The target was a nuclear transport factor 2 family protein from Thalassotalea.

Target sequence: MRVLRSFFIAFTLLTLSLQANAEAEFPPSFQPVIDIFSGLSDGDKDKVKNSVTDDFILLEQGEVWDLEITLSIVKGPIPRTNGFNIISSDIRDDLALYNYWTQSKIGEGDNPSVITWLESVVVVKTDQGWKLQQFHSTKVPPEKVPADLKVIEAR

Starting nanobody, numbered sequentially along its chain: QVQLQESGGGLVQPGGSLRLSCAASGFSISTYTMGWFRQAPGKEREFVAASIAIFGYTNYADSVKGRFTISTDNAKNTVYLQMNSLNSGDTAVYYCAASDGFSLKSTSPEDYEYWGQGTQVTVSS

A model of the two together, with the target as the first chain:
């Protein structure tokens, strides 16, 4: 009886702690950012398409990509993980603005390649939930990345 | 300090194969656009193939589709061009190129900031 009660309490506390940490990381209006990156990593065109508005525009390091162009870059899965660090946000009833760092790790094993981005987005609330309307992404030279930058991985 | 060095060129018979290598230093090839171009005597430098590893994207000139394959080895920081079913029209100096940008077409030499010295491929007739 005592052993069963002890295991029950320890198990419940562990599961509550894990769930609370996972659910608190990013506001709901940031989820389309996580989803578009996850879709790119998985080669999932539907996930990318479902993360954005029909009039979506991506400003990619000197280029302008509409939805058709953006979907054309989505290929099969690659070994890529993504983490985020929000610099600032302005979250309104039907509009959210975010400025944030993204770090992508590419490759398998102990020595992945790391690419760091500075990004800004306009997210709008639709009948289908929050969607990216505008995405601006700039690759950051490694020497300009803050040494103490910490990102939170998300999928 | 970005440097590119091609190797693997040579003389080959029609229908043969070669693999070109491009060793890169000063950057990670998985974070750049990597390209192969070629230049025959008296001709302008022309696009052959490009790879954008962060997106899993590749592009090929129509004249080489199905015969040539661009690939990467991140551990060696090296880009390859596997060339099969070679013909006399493939005789050229082959150049490795790199760009910090992510142009999806990447078919113009002007899209690339960094270049190797080139390696000669000669298909004997």
């Amino acid at each position: 009886m005592r052993v069963l009660r002890s295991f029950f309490i320890a198990f419940t506390l562990l599961t509550l702690s894990l769930q609370a940490n996972a659910e608190a990381e990013f506001p709901p209006s940031f989820q389309p950012v996580i989803d578009i990156f996850s879709g790119l990593s998985d080669g999932d065109k539907d996930k990318v398409k479902n993360s954005v508005t029909d009039d979506f525009i991506l400003l990619e390091q000197g280029e302008v990509w509409d939805l058709e162009i953006t979907l054309s870059i989505v290929k099969g899965p690659i070994p890529r993980t993504n983490g985020f660090n929000i610099i600032s946000s302005d979250i309104r009833d039907d509009l959210a603005l975010y400025n944030y760092w993204t770090q992508s790790k590419i490759g398998e094993g102990d020595n992945p390649s790391v690419i760091t981005w500075l990004e800004s987005v306009v997210v709008v609330k639709t009948d289908q939930g929050w969607k990216l309307q505008q995405f601006h992404s700039t690759k950051v030279p490694p020497e300009k990345v803050p040494a103490d930058l910490k990102v939170i991985e998300a999928r | 300090q970005v440097q590119l060095q091609e190797s693997g060129g040579g003389l080959v018979q029609p229908g043969g194969s070669l693999r070109l290598s491009c060793a890169a230093s000063g950057f990670s090839i998985s974070t750049y656009t990597m390209g192969w171009f070629r230049q025959a005597p008296g001709k302008e430098r022309e696009f052959v193939a490009a790879s954008i590893a962060i997106f899993g994207y590749t592009n090929y000139a129509d004249s080489v589709k199905g015969r040539f394959t661009i690939s990467t080895d991140n551990a060696k920081n090296t880009v390859y061009l596997q060339m099969n079913s070679l013909n006399s029209g493939d005789t050229a100096v082959y150049y490795c190129a790199a760009s910090d940008g992510f142009s999806l077409k990447s078919t113009s030499p002007e899209d690339y900031e960094y270049w190797g010295q080139g390696t000669q491929v000669t298909v004997s007739s």

All structures and binding effects described here were predicted by computation, and none was measured.

The first candidate, F55L+S103W+L104F, was less likely to bind, by the model, than the starting nanobody, which served as the template. In the template, F55 in CDR2 and L104 in CDR3 both rested against the target's W65 and I73, while S103 hydrogen-bonded to its E63. The candidate could not be placed reliably, perhaps because it lost a ring on one loop and crowded the other.

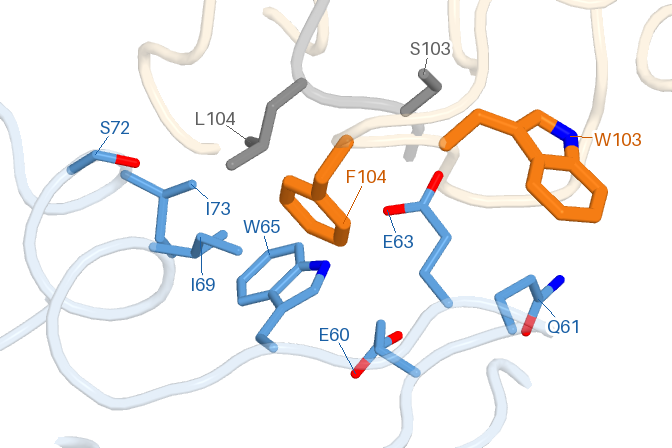
L104F and S103W near target E63, W65 and I73, with old side chains in gray, new ones in orange and target residues in blue. Only one of the repeated predictions is pictured each time, with dashes for its possible hydrogen bonds; the discussion ignores those that don't recur across predictions.

With S30G+F55K+F102S, computed binding went down sharply. S30 in CDR1 had hydrogen-bonded to target S113, and F102 in CDR3 had lain against target W117 and K139. No dependable pose emerged. Removing two aromatic rings and putting a charge beside target W65 and I73 probably cost too much hydrophobic contact.

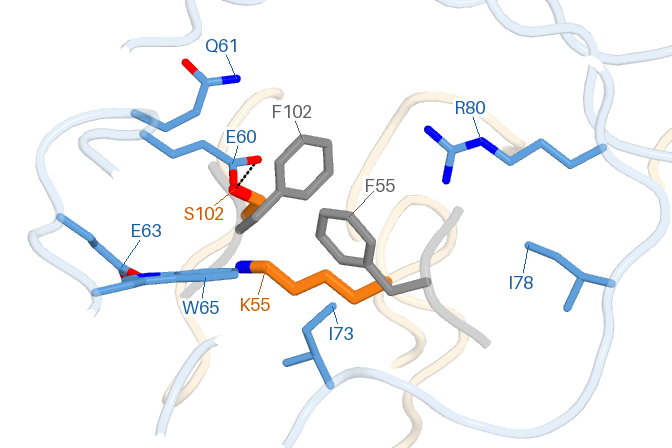
F102S and F55K with target E60, Q61, W65 and I73.

F55D+D100Q+S103H was predicted to be strongly deleterious. It removed the charge that let D100 in CDR3 form a salt bridge with target K139, replaced the serine bonded to target E63, and put an acid where F55 had met nonpolar side chains. With the binding mode uncertain, any of these could have been responsible.

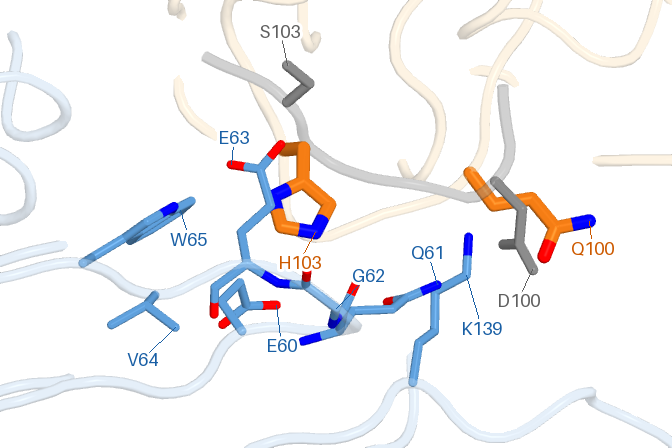
D100Q and S103H laid onto the template's pose, near target Q61, E63 and K139.

F55I+Y57E+S103M was also predicted to diminish binding greatly, and gave no trustworthy pose. In CDR2, Y57 had leaned on target I73 and K75. Glutamate might complement that lysine but offers little to an isoleucine, and the branched I55, though still hydrophobic, may have been a poor substitute for a flat ring.

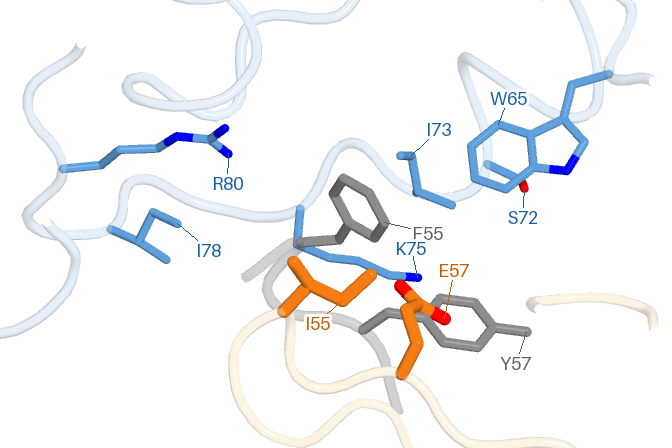
F55I and Y57E beside target W65, I73 and K75.

I54L+Y57R+F102L was predicted to be about neutral, and the template stayed. I54 in CDR2 had touched target R80 and I106, with a backbone hydrogen bond to R80, whereas L54 met target W117. R57 formed a salt bridge with target E63 and lay against W65 and I73, which the binder's L104 no longer reached. L102 kept target W117 and K139 and added Q61, and F55 picked up target E60. Gains and losses apparently cancelled.

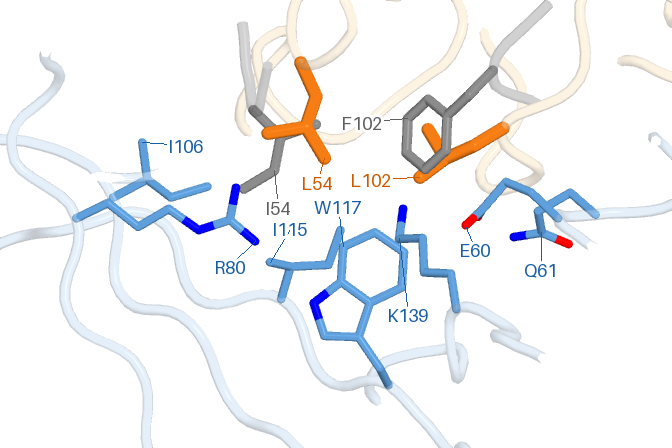
F102L and I54L among target R80, I106, W117 and K139.

T31L+F55R+L104D made the nanobody far less likely to bind, by the model. T31 in CDR1 had sat against target I115 and made a backbone hydrogen bond to K139. The new contacts could not be established, but placing two charges at the target's hydrophobic W65 and I73 was a plausible cause, since charged groups are costly to pull out of water.

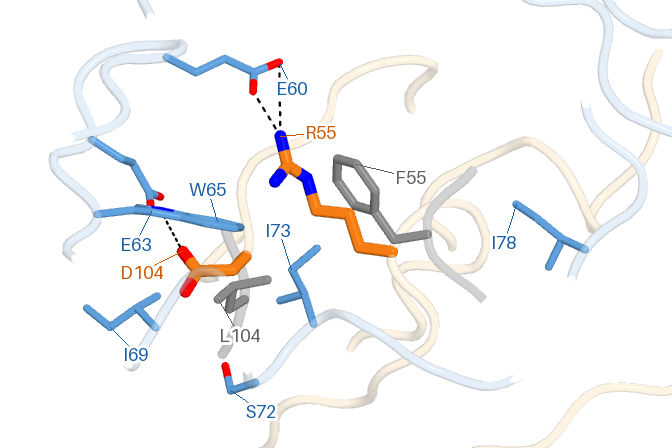
F55R and L104D near target E63, W65 and I73.

G56I+F102L+L104I left computed binding essentially unchanged and was not carried forward. G56 in CDR2 had only grazed the target, while isoleucine reached its K75, G76 and I78. L102 retained target W117 but not K139, and I104 retained target W65, trading I73 for a backbone hydrogen bond to E63. The binder's S103 and K105 also settled against E63. These gains may have been offset as I54 lost its bond to target R80 and Y57 left target I73 and K75.

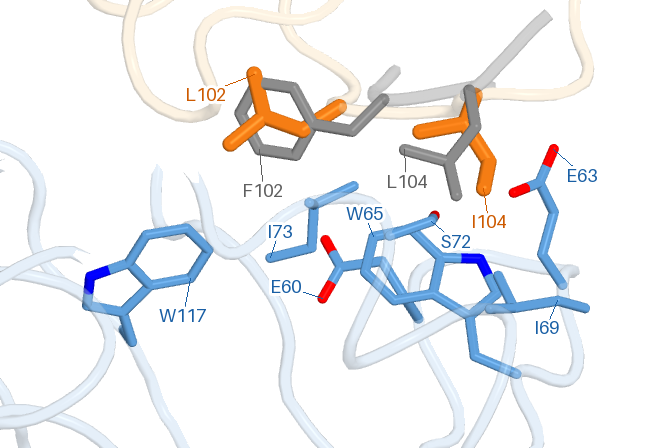
F102L and L104I with target E63, W65, I73 and W117.

S30I+F55Y+K105S was predicted to boost binding and became the template. I30 exchanged the hydrogen bond to target S113 for nonpolar contact with I106, and Y55 kept an aromatic ring on target W65 and I73. In CDR3, K105 had lacked a stable partner, whereas S105 made both backbone and side-chain hydrogen bonds to target E63. Together these seemed to outweigh losing the I54 bond to target R80 and the Y57 contacts, though no single change could be credited.

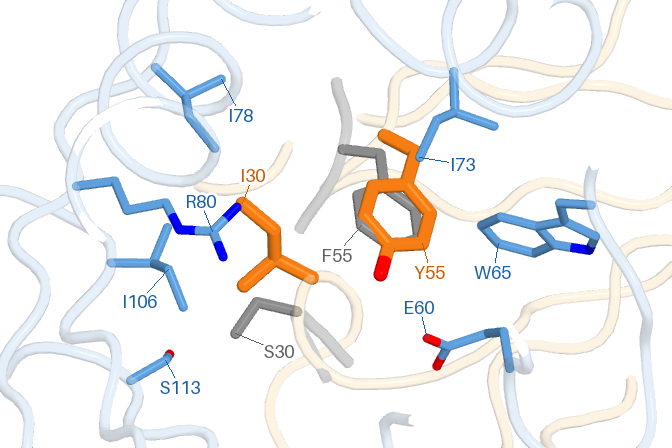
F55Y and S30I with target W65, I73, I106 and S113.

On this template, Y57W+D100W+F102W sent computed binding steeply down. Y57 had been free of lasting contacts, D100 had made a backbone hydrogen bond to target K139, and F102 had nestled among target I115, W117 and K139. The candidate found no convincing placement, suggesting that three tryptophans were more bulk than the interface could hold.

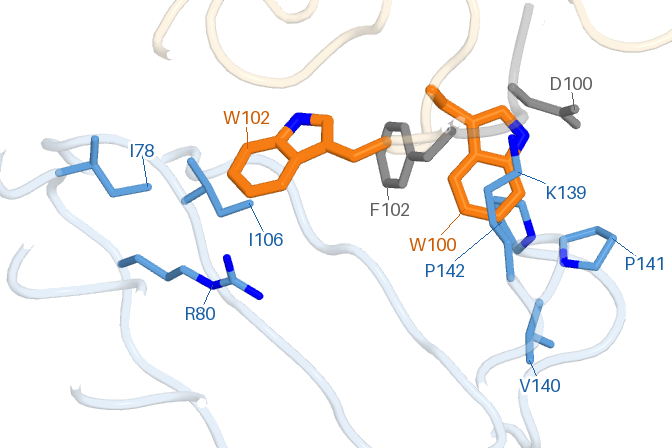
F102W and D100W with target R80, I106, K139 and P141.

T31I+Y55M+F102E was predicted to be highly deleterious, and its pose was unresolved. It removed the hydroxyl of T31 near target I115 and swapped the ring on target W65 and I73 for a flexible chain. E102 might have paired with target K139, but probably suited the nonpolar I115 and W117 poorly.

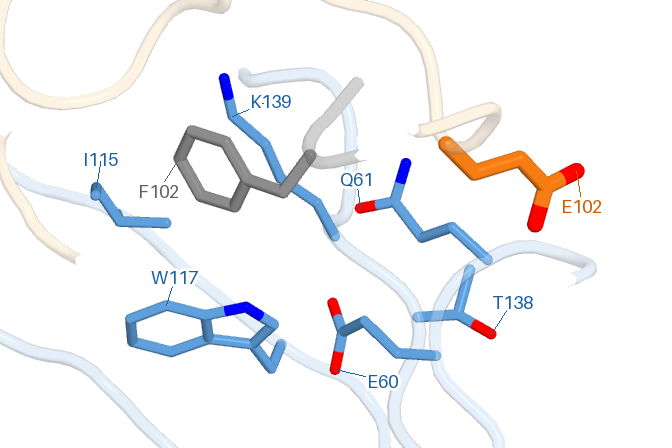
F102E laid onto the template's pose, near target I115, W117 and K139.

By the model, T31D+F102Q+S103H was much less likely to bind. D31 stayed on target I115 and replaced the backbone bond to K139 with packing and a salt bridge, and H103 preserved the hydrogen bond to target E63. Q102, however, left the site formed by target I115, W117 and K139 and merely brushed E60, E63 and W65. The new charge pair apparently could not make up for that lost packing.

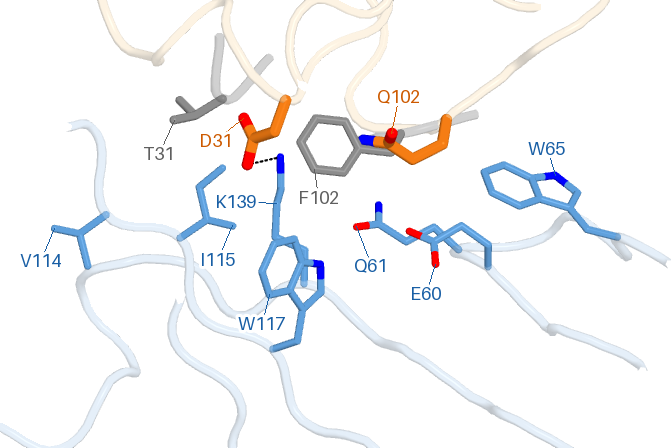
F102Q and T31D with target W65, I115, W117 and K139.

Computed binding fell a long way with T31V+G101Y+L104F. V31 kept the threonine's contacts, and Y101 in CDR3, like the glycine, hardly reached target Q61. F104 remained on target W65 and I73 but lacked the leucine's backbone hydrogen bond to E63, and the binder's Y55 lost contact with W65. The larger F104 may have crowded Y55, although these modest shifts did not fully explain so large a drop.

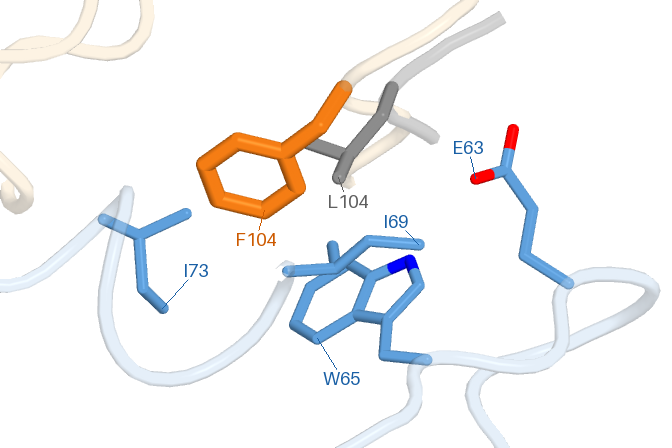
L104F beside target E63, W65, I69 and I73.

I54L+F102L+S103K was predicted to be beneficial, and all three changes entered the template. L54 kept target I106 and exchanged R80 for W117. L102 gave up target I115, held W117 and K139, and gained a backbone hydrogen bond to Q61. K103 lay against target E63 in place of the serine's hydrogen bond; the opposite charges may have helped, though no salt bridge was modelled. Both leucines had appeared in a neutral candidate, so their value may have depended on the accompanying residues.

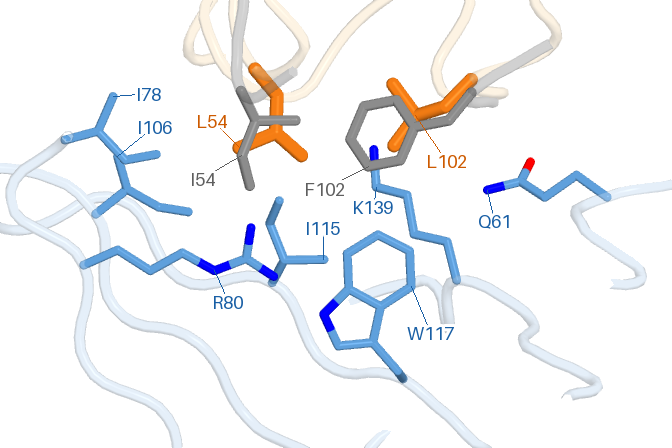
F102L and I54L among target Q61, I106, W117 and K139.

D100Q+G101Q+S105L was predicted to diminish binding relative to the new template. Q100 preserved the backbone bond to target K139, and Q101 only skimmed target Q61, as glycine had. L105 kept the backbone bond to target E63 but had no hydroxyl for the side-chain bond. That loss, or the removal of a negative charge near K139, could have explained the decline.

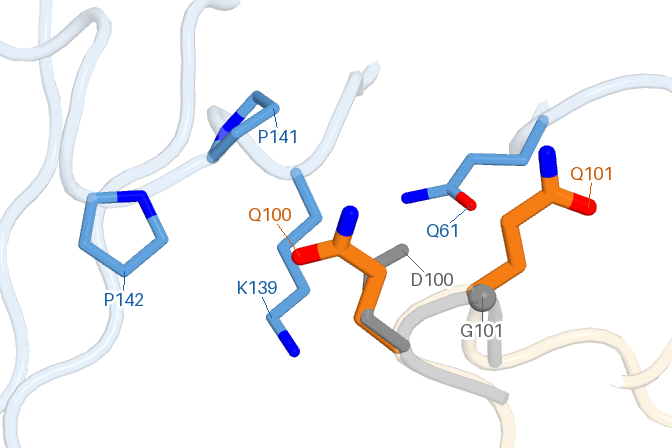
D100Q and G101Q near target Q61, K139 and P141.

Computed binding also went down with Y57R+D100Q+S105L. R57, replacing an unengaged tyrosine, made only glancing contact with target S72 and I73, and Q100 kept its backbone bond while adding contact with target P141. L105 lost both of the serine's bonds to target E63, and L104 slipped off target I73, suggesting that this stretch of CDR3 had loosened.

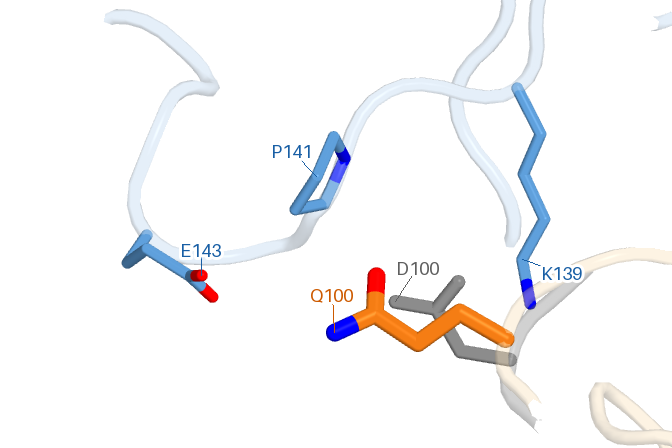
D100Q beside target K139, P141 and E143.

Y55V+D100Q+L102H was far less likely to bind, by the model, and could not be positioned with confidence. Valine was probably too short to cover target W65 and I73 as tyrosine had, and histidine brought polarity where leucine had rested on target W117 and K139.

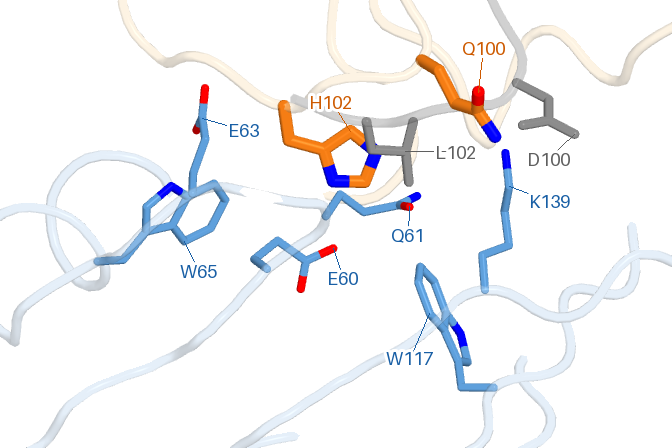
L102H and D100Q with target Q61, W117 and K139.

L54R+Y55R+L102M was predicted to be severely deleterious, with no reliable pose. Methionine kept position 102 nonpolar, but adjacent arginines replaced L54, which had touched target I106 and W117, and Y55, which had touched target W65 and I73. Their charges were likely a poor match for both hydrophobic surfaces.

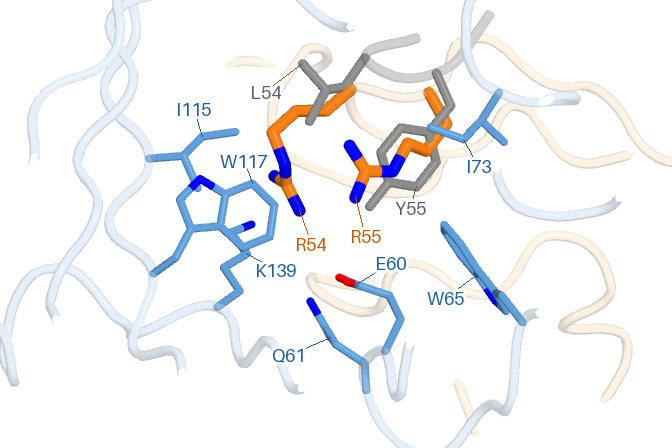
Y55R and L54R laid onto the template's pose, near target W65, I73 and W117.

The best design overall carried S30I+I54L+F55Y+F102L+S103K+K105S. By the model, it was far more likely to bind than the starting nanobody, and its interface was predicted with moderate confidence.

Final sequence: QVQLQESGGGLVQPGGSLRLSCAASGFSIITYTMGWFRQAPGKEREFVAASIALYGYTNYADSVKGRFTISTDNAKNTVYLQMNSLNSGDTAVYYCAASDGLKLSSTSPEDYEYWGQGTQVTVSS

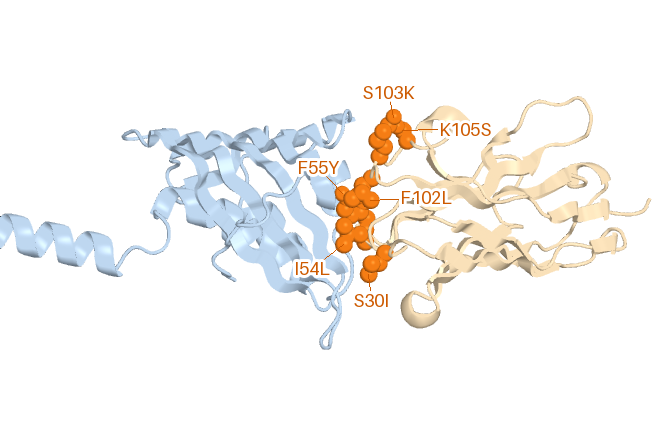
The whole final complex, with the target in pale blue, the binder in pale orange and side chains that differ from the start as orange spheres.

Because changes always came in groups, preferences at single positions remained inferences. The predictions favored covering two hydrophobic patches on the target. At its W65 and I73, they favored phenylalanine or tyrosine at binder position 55 and leucine at 104, with isoleucine tolerated there. At its I106, I115 and W117, they favored the binder's I30, L54 and L102 alongside T31, with isoleucine at 54 and phenylalanine at 102 also workable. Around these patches, the favored design held polar groups: S28 bonded to target S113, T31 and D100 made backbone bonds to target K139, and K103, the L104 backbone and the small hydroxyl-bearing S105 engaged target E63.

The predictions disfavored every candidate that removed the ring at 55, replaced T31, D100 or G101, or put phenylalanine at 104 or leucine at 105. They also argued against charges at 54, 55 and 104, and against polar or very bulky residues at 102. Overall, they favored an aromatic at 55, medium-sized aliphatic side chains around it, and hydrogen bonds to the target's E63 and K139.